Recognizing an extended nonpolar surface on a TadG-like protein

A surface rich in aliphatic and aromatic side chains offers a partner much to bury but few polar groups to fix its alignment. That is the problem posed by this site on the Flp pilus-assembly TadG-like N-terminal domain-containing protein from Alicyclobacillus, where a long, largely nonpolar helical stretch lies beside a loop and strand from the other end of the chain.

The target sequence is: MRSLLLWMLVIFPTFTAGLWAWNGYHLITSIDQRVQQATQAAALAAVSQAQPVATYDSQGDGQITWSLDPNAASQWATTVFQQALAKANIPGLQTSPVSITVVNGGTVVAHETATYAVPGLEAPIAYLFQGKISDQITLPVTATATIS

The starting binder, an 81-residue minibinder with two helices, is: SPVYEKIYNKLKEIRDAVVDYSKDMEKFMEELEAESESMSPEERAEIKRDIAIAKSVRDGTIKGLEELIEETKEKIEAENN

Predicted starting complex, target first:
Amino acid sequence: MRSLLLWMLVIFPTFTAGLWAWNGYHLITSIDQRVQQATQAAALAAVSQAQPVATYDSQGDGQITWSLDPNAASQWATTVFQQALAKANIPGLQTSPVSITVVNGGTVVAHETATYAVPGLEAPIAYLFQGKISDQITLPVTATATIS
Amino acid sequence: SPVYEKIYNKLKEIRDAVVDYSKDMEKFMEELEAESESMSPEERAEIKRDIAIAKSVRDGTIKGLEELIEETKEKIEAENN
């Protein structure tokens, strides 16, 4: 009875916290890279919707500027982002919808928030630390793309 | 990328919680060791062995967390250069 309490109250909780931290440390850097790549793919997909617009001055000299429909950019970027995440197939990963901000007709900023929880360890962590430690890590991810 | 800063802060949070939990468990282990003096020789030996294991797991876990924290700090410094 007393020995079981030591294992249940001291040994297992402490070991579990260490194991969770070790596993999370090694996994999160890999997940960040894959989520970064997906967000970058979304930004590139968004700029692929840019259309060149030629303008001319009073002397006939032309220049090309870029025009980007935010709705078209967002729809395609969302499709590419979801495809990239599906290919990565990361258990325990949740993301916000990707947000596209257009800086000018040829530059976009893609932003999303990725949340990761180590599968199967949420309940032990919440129980042992009484909610003082979140079992989740939230990673804000931003990527930019510009038509050169 | 802020990922290493997020990891660093999370690891410190975990390390601090383990340290705080260990203080409460030290009191529990001290009380249990004192109680073991009135137990059978077999039970007393088992309890002393398990207390030694608990202290080893505690110390190893805290040391491992501190090593991960330091490694993460080095990666943050490398990114800033």
């Amino acid at each position: 009875m007393r020995s079981l309490l030591l294992w249940m109250l001291v040994i297992f909780p402490t070991f579990t916290a260490g194991l969770w931290a070790w596993n999370g440390y090694h996994l999160i850097t890999s997940i960040d890279q894959r989520v970064q790549q997906a967000t970058q793919a979304a930004a590139l997909a968004a700029v692929s919707q840019a259309q060149p617009v030629a303008t001319y001055d009073s002397q006939g000299d032309g220049q090309i500027t870029w025009s980007l429909d935010p709705n078209a950019a967002s729809q395609w970027a969302t499709t590419v982002f979801q495809q990239a995440l599906a290919k990565a197939n990361i258990p325990g990963l949740q993301t916000s919808p990707v947000s596209i901000t257009v800086v000018n007709g040829g530059t976009v900023v893609a932003h999303e928030t990725a949340t990761y929880a180590v599968p199967g360890l949420e309940a032990p962590i919440a129980y042992l630390f009484q909610g003082k430690i979140s079992d989740q890590i939230t990673l804000p991810v931003t990527a930019t793309a510009t038509i050169s | 990328s802020p990922v290493y800063e997020k990891i660093y802060n999370k690891l410190k949070e975990i390390r601090d919680a383990v340290v705080d939990y260990s203080k409460d468990m030290e009191k529990f282990m001290e009380e249990l060791e004192a109680e073991s003096e009135s137990m059978s020789p077999e039970e007393r030996a088992e309890i002393k062995r398990d207390i030694a294991i608990a202290k080893s797991v505690r110390d190893g876990t805290i040391k491992g967390l501190e090593e991960l924290i330091e490694e993460t700090k080095e990666k943050i410094e490398a990114e800033n250069n």

All structures and binding effects described here come from computation, not experiment. Each step makes two changes to the binder and is compared with the incumbent, the best design so far.

The first step changes leucine 11 to tyrosine and isoleucine 47 to glutamate. Leu11 grazes the target's Ala21 and Tyr25, and Ile47 grazes its Arg2 and Leu6. The pair ranks worse and is dropped. Tyr11 hydrogen-bonds to the target backbone at Ala21 and Tyr25, and Glu47 forms a salt bridge with Arg2, but the binder's second helix loses packing against target Ser3, Trp7 and Ile11. The new polar contacts may not repay that loss.

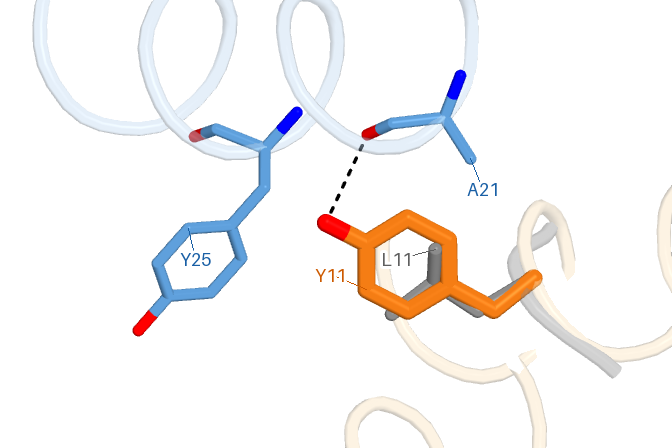
Leucine 11 to tyrosine beside target Ala21 and Tyr25, with the old side chain gray, the new one orange and the target's residues blue. Dashes in these pictures mark polar contacts in a single prediction; the description keeps to bonds found in a majority of the models.

Next come methionine 25 to leucine and glutamate 31 to aspartate. Met25 rests on target Val10, while Glu31 has no lasting partner on the target. The result is computed to be unfavorable, and the incumbent stays. Leu25 still meets Val10, although binder Ile53 loses target Ile11. The contacts offer little further explanation.

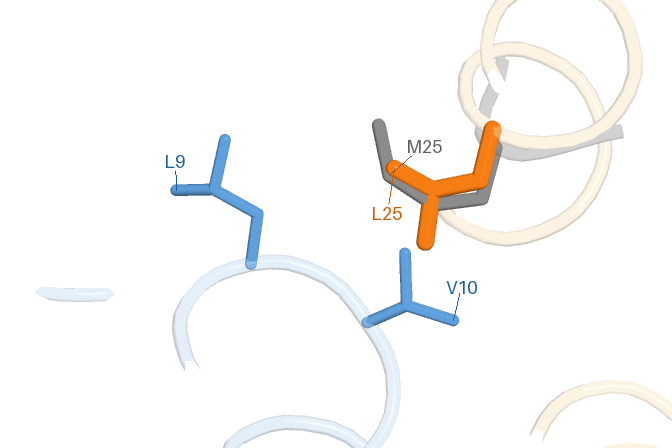
Methionine 25 to leucine, with target Leu9 and Val10.

The third step changes isoleucine 7 to valine and leucine 68 to tyrosine. Ile7 lies against target Tyr25 and Ile28, and Leu68 against target Trp22 and Tyr25. This variant ranks worse and is set aside. Tyr68 keeps both neighbors and adds a hydrogen bond to Trp22, but the shorter Val7 no longer reaches Tyr25. Poorer cover of that ring may outweigh the added bond.

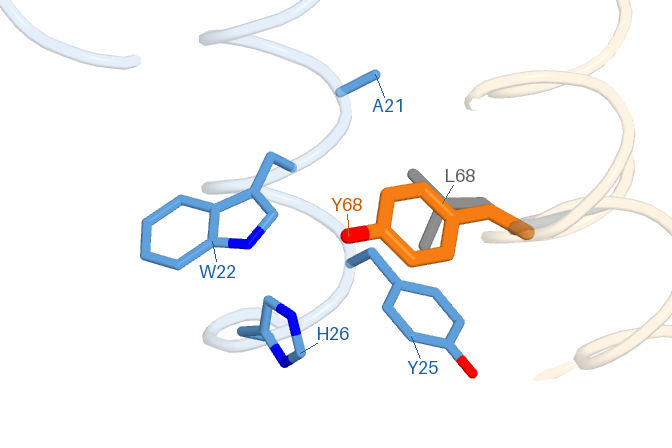
Leucine 68 to tyrosine, with target Ala21, Trp22, Tyr25 and His26.

Phenylalanine 28 to histidine is then paired with aspartate 50 to alanine. Phe28 contacts target Leu6, and Asp50 hydrogen-bonds to target Ser3 and Trp7. The changes are computed to be unfavorable and are not kept. The model cannot place this binder reliably, so its contacts are unknown. Either a more polar ring beside a leucine or the removal of a hydrogen-bonding carboxylate could be responsible.

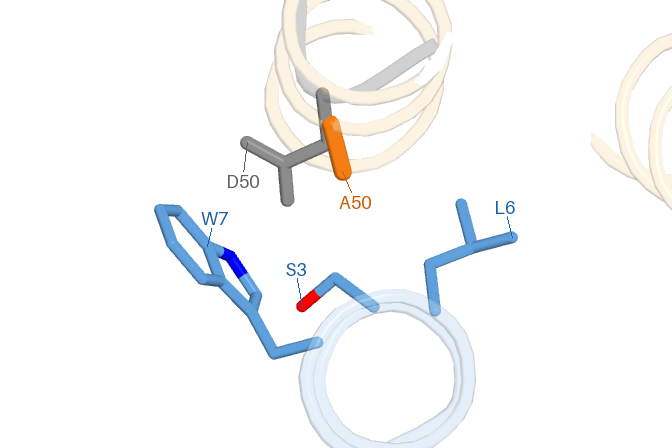
Aspartate 50 to alanine, with target Ser3, Leu6 and Trp7.

The fifth step changes phenylalanine 28 to tryptophan and glutamate 71 to tryptophan. Phe28 touches target Leu6, while Glu71 lies along target Tyr25 and hydrogen-bonds to it. The design ranks far worse and is discarded. Again no dependable bound arrangement emerges. Two bulky indoles may be hard to accommodate, but there are no contacts to confirm it.

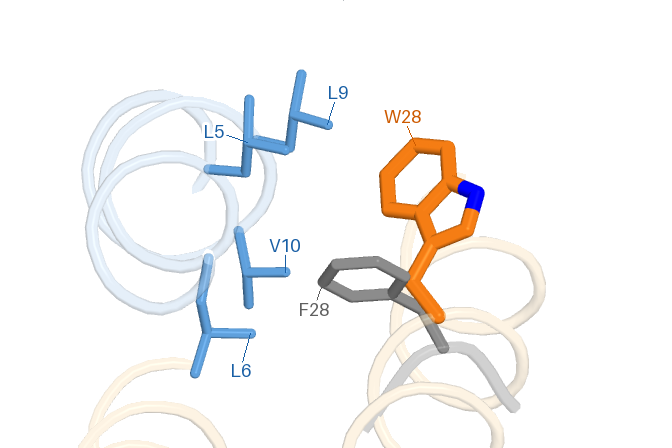
Phenylalanine 28 to tryptophan, with target Leu5, Leu6, Leu9 and Val10.

Tyrosine 21 to glutamine comes with glutamate 71 to leucine. Tyr21 leans on target Leu9 and bonds to its backbone, and Glu71 both touches and bonds to target Tyr25. The pair is computed to be unfavorable, leaving the incumbent in place. Gln21 retains only the hydrogen bond and Leu71 only the packing, while contacts with target Ser3 and Leu6 lapse elsewhere. The original residues may be useful because each does both jobs.

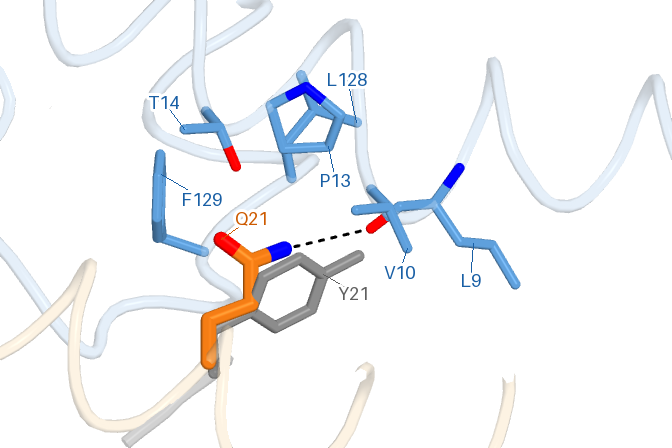
Tyrosine 21 to glutamine, with target Leu9, Val10, Pro13, Thr14, Leu128 and Phe129.

The seventh step changes proline 2 to methionine and threonine 61 to asparagine. The old residues sit against target Pro140 and Thr14, respectively. The variant ranks worse and is dropped. Asn61 gains a hydrogen bond to Thr14, but Met2 only brushes Pro140, and binder Val3 trades target Leu139 for Ile28, among other shifts. Replacing the rigid proline possibly loosens the binder's fit along the target strand.

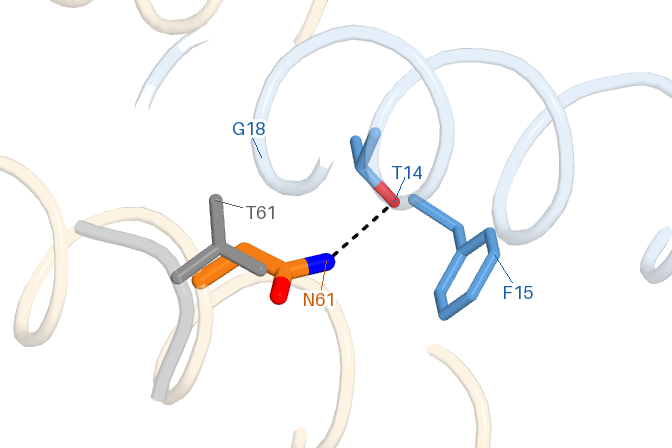
Threonine 61 to asparagine, with target Thr14, Phe15 and Gly18.

Isoleucine 7 to leucine follows, together with threonine 72 to alanine. Ile7 contacts target Tyr25 and Ile28, and Thr72 just skims Tyr25. This design ranks far better and becomes the incumbent. Leu7 and Ala72 keep the same partners, while binder Leu11 settles onto Tyr25 and binder Ser1 hydrogen-bonds to target Asp32. Both changes replace a beta-branched residue with one that adopts a helix more readily, so steadier helices and a subtly improved fit are plausible reasons. Neither change can be credited alone.

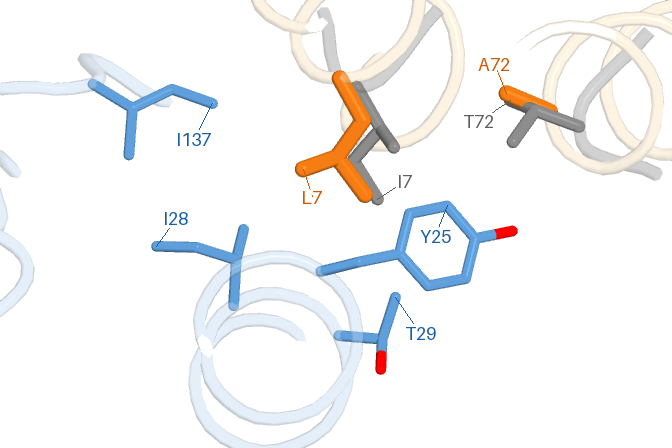
Isoleucine 7 to leucine and threonine 72 to alanine, with target Tyr25, Ile28, Thr29 and Ile137.

With Leu7 and Ala72 carried forward, the ninth step changes tyrosine 4 to leucine and methionine 25 to alanine. Tyr4 covers target Thr29, and Met25 meets target Val10. The outcome is computed to be strongly unfavorable, and neither change is kept. Ala25 still touches Val10, but Leu4 finds no stable partner. Although target Tyr25 gains hydrogen bonds, the binder's N-terminal end loses contacts with target Asp32, Ile137 and Pro140, suggesting that Tyr4 helps seat that end.

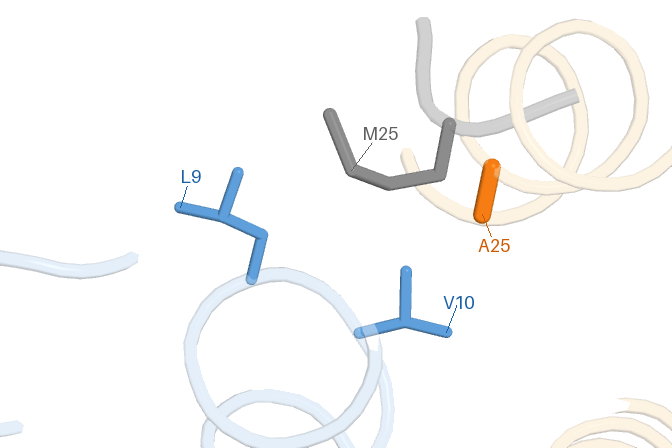
Methionine 25 to alanine, with target Leu9 and Val10.

Alanine 54 to isoleucine is combined with lysine 75 to arginine. Ala54 abuts target Ile11, and Lys75 makes glancing contact with target Tyr25. The combination ranks far worse and is rejected. Arg75 remains peripheral, whereas Ile54 reaches target Leu6, Val10 and Ile11. Nearby, binder Ile53 and Val57 lose target Ile11 and Thr14, respectively, so the branched side chain may gain its contacts at its neighbors' expense.

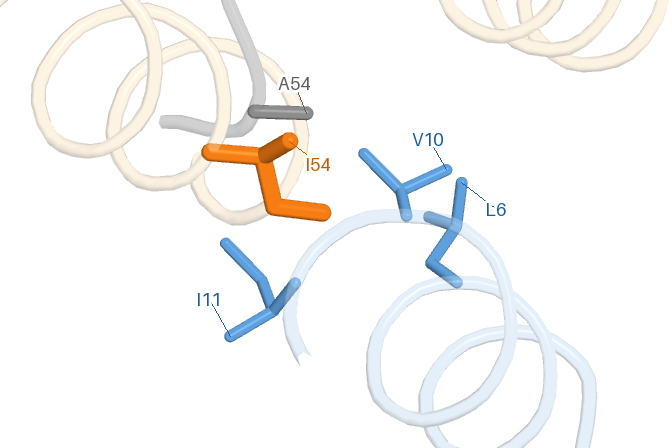
Alanine 54 to isoleucine, with target Leu6, Val10 and Ile11.

The eleventh step changes isoleucine 47 to phenylalanine and alanine 54 to leucine. Ile47 grazes target Leu6, and Ala54 rests on target Ile11. These changes are computed to be strongly unfavorable, so the incumbent stands. Both new residues press on Leu6, and Leu54 also meets target Trp7 and Ile11. Binder Met29 loses Leu6 and binder Leu32 loses target Arg2, which suggests that crowding displaces the binder's first helix.

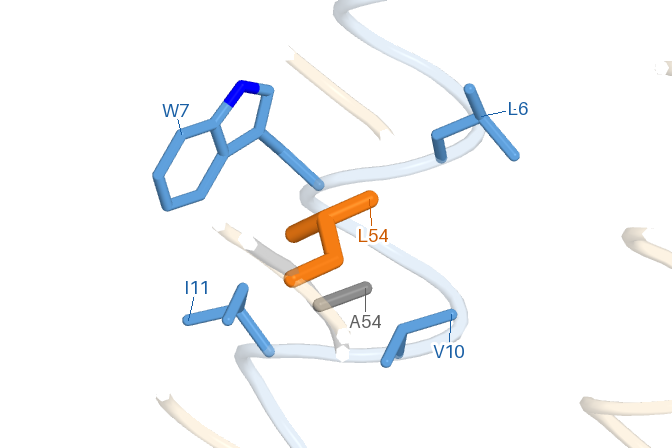
Alanine 54 to leucine, with target Leu6, Trp7, Val10 and Ile11.

Next are isoleucine 14 to arginine and glutamate 71 to isoleucine. Ile14 nestles among target Trp20, Ala21 and Ile133, and Glu71 lies against target Tyr25. Ranking far worse, the variant is discarded. Arg14 keeps the same neighbors, but Ile71 hardly reaches Tyr25. Binder Lys10 also loses its bond to the backbone of target Ser134, and binder Ala17 parts from Ile133. Placing a charge in a nonpolar pocket is a likely cost.

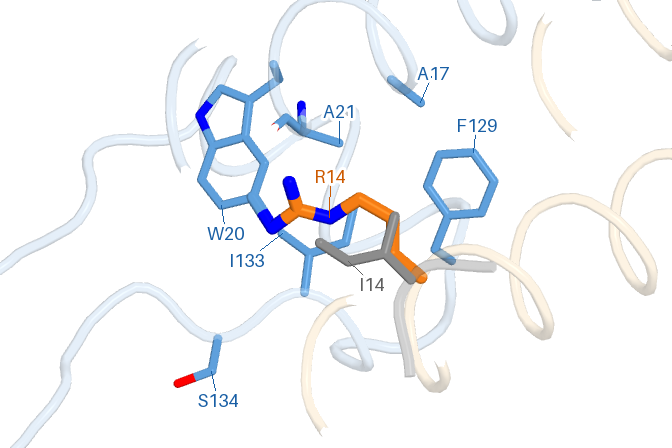
Isoleucine 14 to arginine, with target Ala17, Trp20, Ala21, Phe129, Ile133 and Ser134.

The thirteenth step changes lysine 6 to tyrosine and leucine 7 to tyrosine. Lys6 runs along target Ile137 and Leu139, and Leu7 contacts target Tyr25 and Ile28. The pair is computed to be strongly unfavorable and is dropped. Tyr6 keeps Leu139 and exchanges Ile137 for a hydrogen bond to the backbone of target Thr138. Tyr7 keeps both partners, but binder Leu11 loses Tyr25, perhaps because a ring at position 7 takes up too much room.

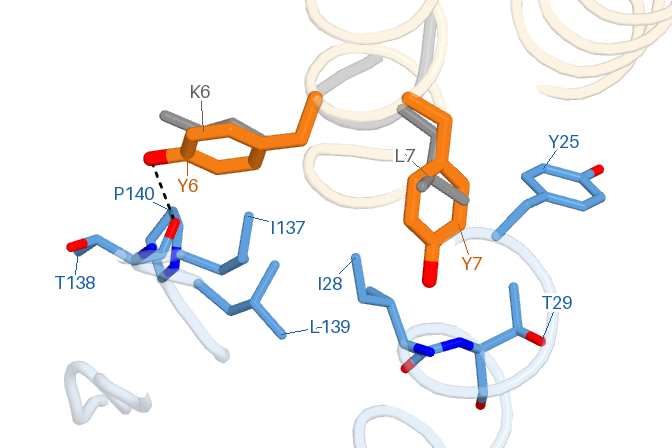
Leucine 7 to tyrosine and lysine 6 to tyrosine, with target Tyr25, Ile28, Thr29, Ile137, Thr138, Leu139 and Pro140.

Alanine 54 to tryptophan is then tried with alanine 72 to valine. Ala54 touches target Ile11, and Ala72 lies at the fringe of target Tyr25. The design ranks far worse and is not retained. Its placement on the target is too uncertain for contacts to explain the result. The indole may be too large, and valine restores beta branching at position 72.

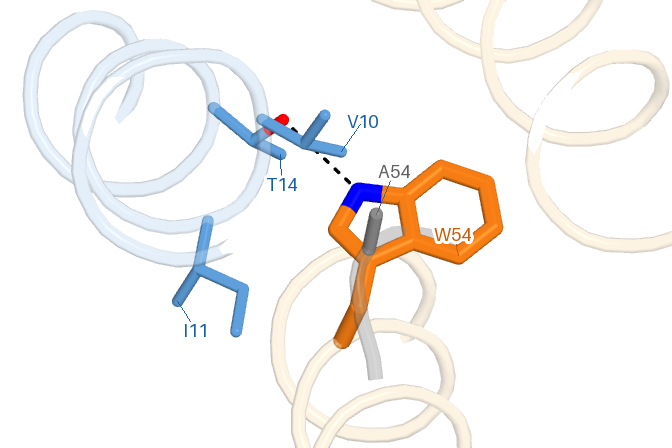
Alanine 54 to tryptophan, with target Val10, Ile11 and Thr14.

The fifteenth step changes serine 22 to leucine and alanine 54 to tyrosine. Ser22 has no persistent target contact, and Ala54 meets target Ile11. The pair is computed to be favorable, and both changes enter the incumbent. Tyr54 lies over target Val10 and Ile11, and Leu22 lightly touches target Val10 and Thr14. Binder Ile14 gains target Phe129, binder Met29 gains Val10, and binder Lys6 bonds to the backbone of target Thr138, though binder Leu32 loses target Leu6. Unlike isoleucine or leucine at position 54, tyrosine stays off Leu6, and it is smaller than tryptophan. Its flat ring may therefore add cover without crowding, but Leu22, a better helix former than serine, could also account for the gain.

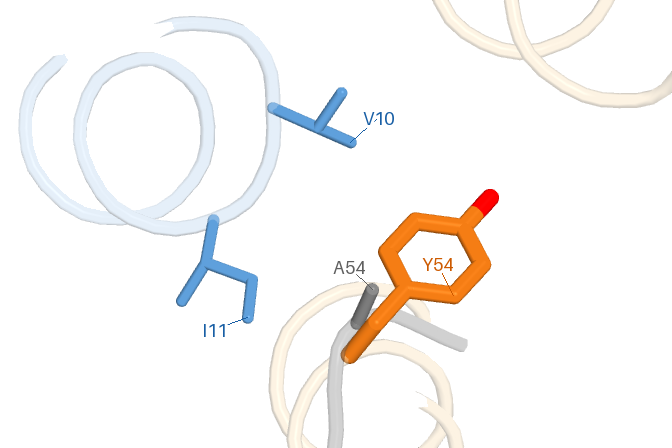
Alanine 54 to tyrosine, with target Val10 and Ile11.

On this incumbent, tyrosine 4 to leucine is paired with isoleucine 14 to threonine. Tyr4 rests on target Thr29, and Ile14 is surrounded by target Trp20, Ala21, Phe129 and Ile133. The variant ranks far worse and is rejected. The binder's new Thr14 retains only Ile133, probably being too small and polar for the pocket. Leu4 again lacks a partner, and the same N-terminal contacts disappear as in the ninth step, which supports an anchoring role for Tyr4.

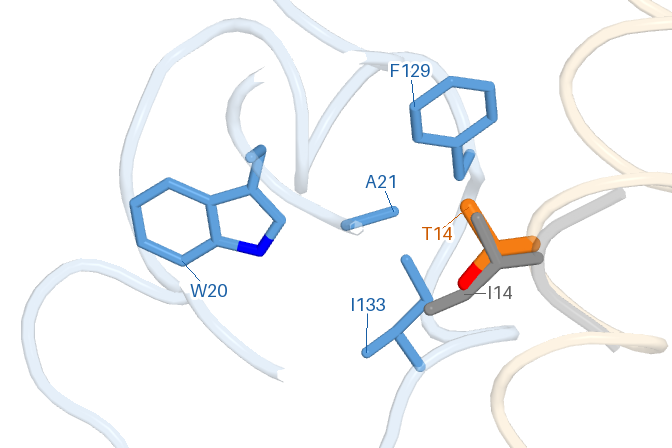
Isoleucine 14 to threonine, with target Trp20, Ala21, Phe129 and Ile133.

The best design overall carries Leu7, Leu22, Tyr54 and Ala72. It ranks far better than the start, and its interface is predicted with confidence.

Its sequence is: SPVYEKLYNKLKEIRDAVVDYLKDMEKFMEELEAESESMSPEERAEIKRDIAIYKSVRDGTIKGLEELIEEAKEKIEAENN

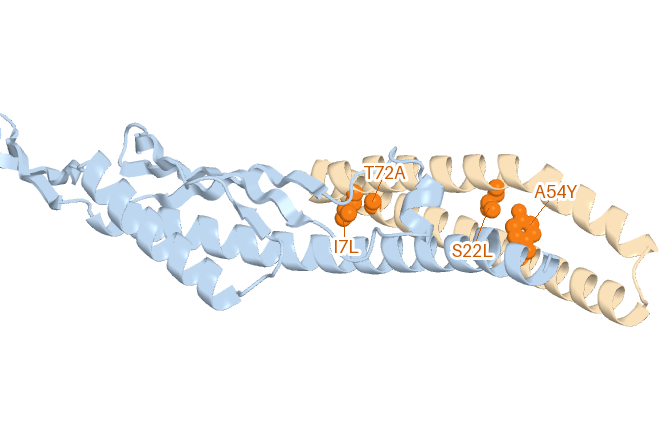
The whole final complex, with the target pale blue, the binder pale orange and the side chains that differ from the start as orange spheres.

For this target, the predictions favor a closely fitted nonpolar face spanning both binder helices. They favor leucine at binder position 7 against target Tyr25 and Ile28, together with alanine at 72, and tyrosine at 54 over target Val10 and Ile11, together with leucine at 22. Position 14 appears to need a hydrophobe such as isoleucine to fill the pocket by target Trp20 and Ile133, and position 4 a ring that reaches target Thr29. Polar contacts flank this face, with binder Ser1 paired to target Asp32, binder Glu35 to target Arg2, binder Asp50 to target Ser3 and Trp7, binder Tyr21 to the backbone of target Leu9, and binder Glu71 to target Tyr25.

Because the changes come in pairs, each single-position preference is an inference. With that limit, the predictions argue against a charged or small polar residue at binder position 14, valine or tyrosine at 7, leucine at 4, and branched aliphatic side chains or tryptophan at 54. They also disfavor adding a hydrogen bond or salt bridge at the price of established packing.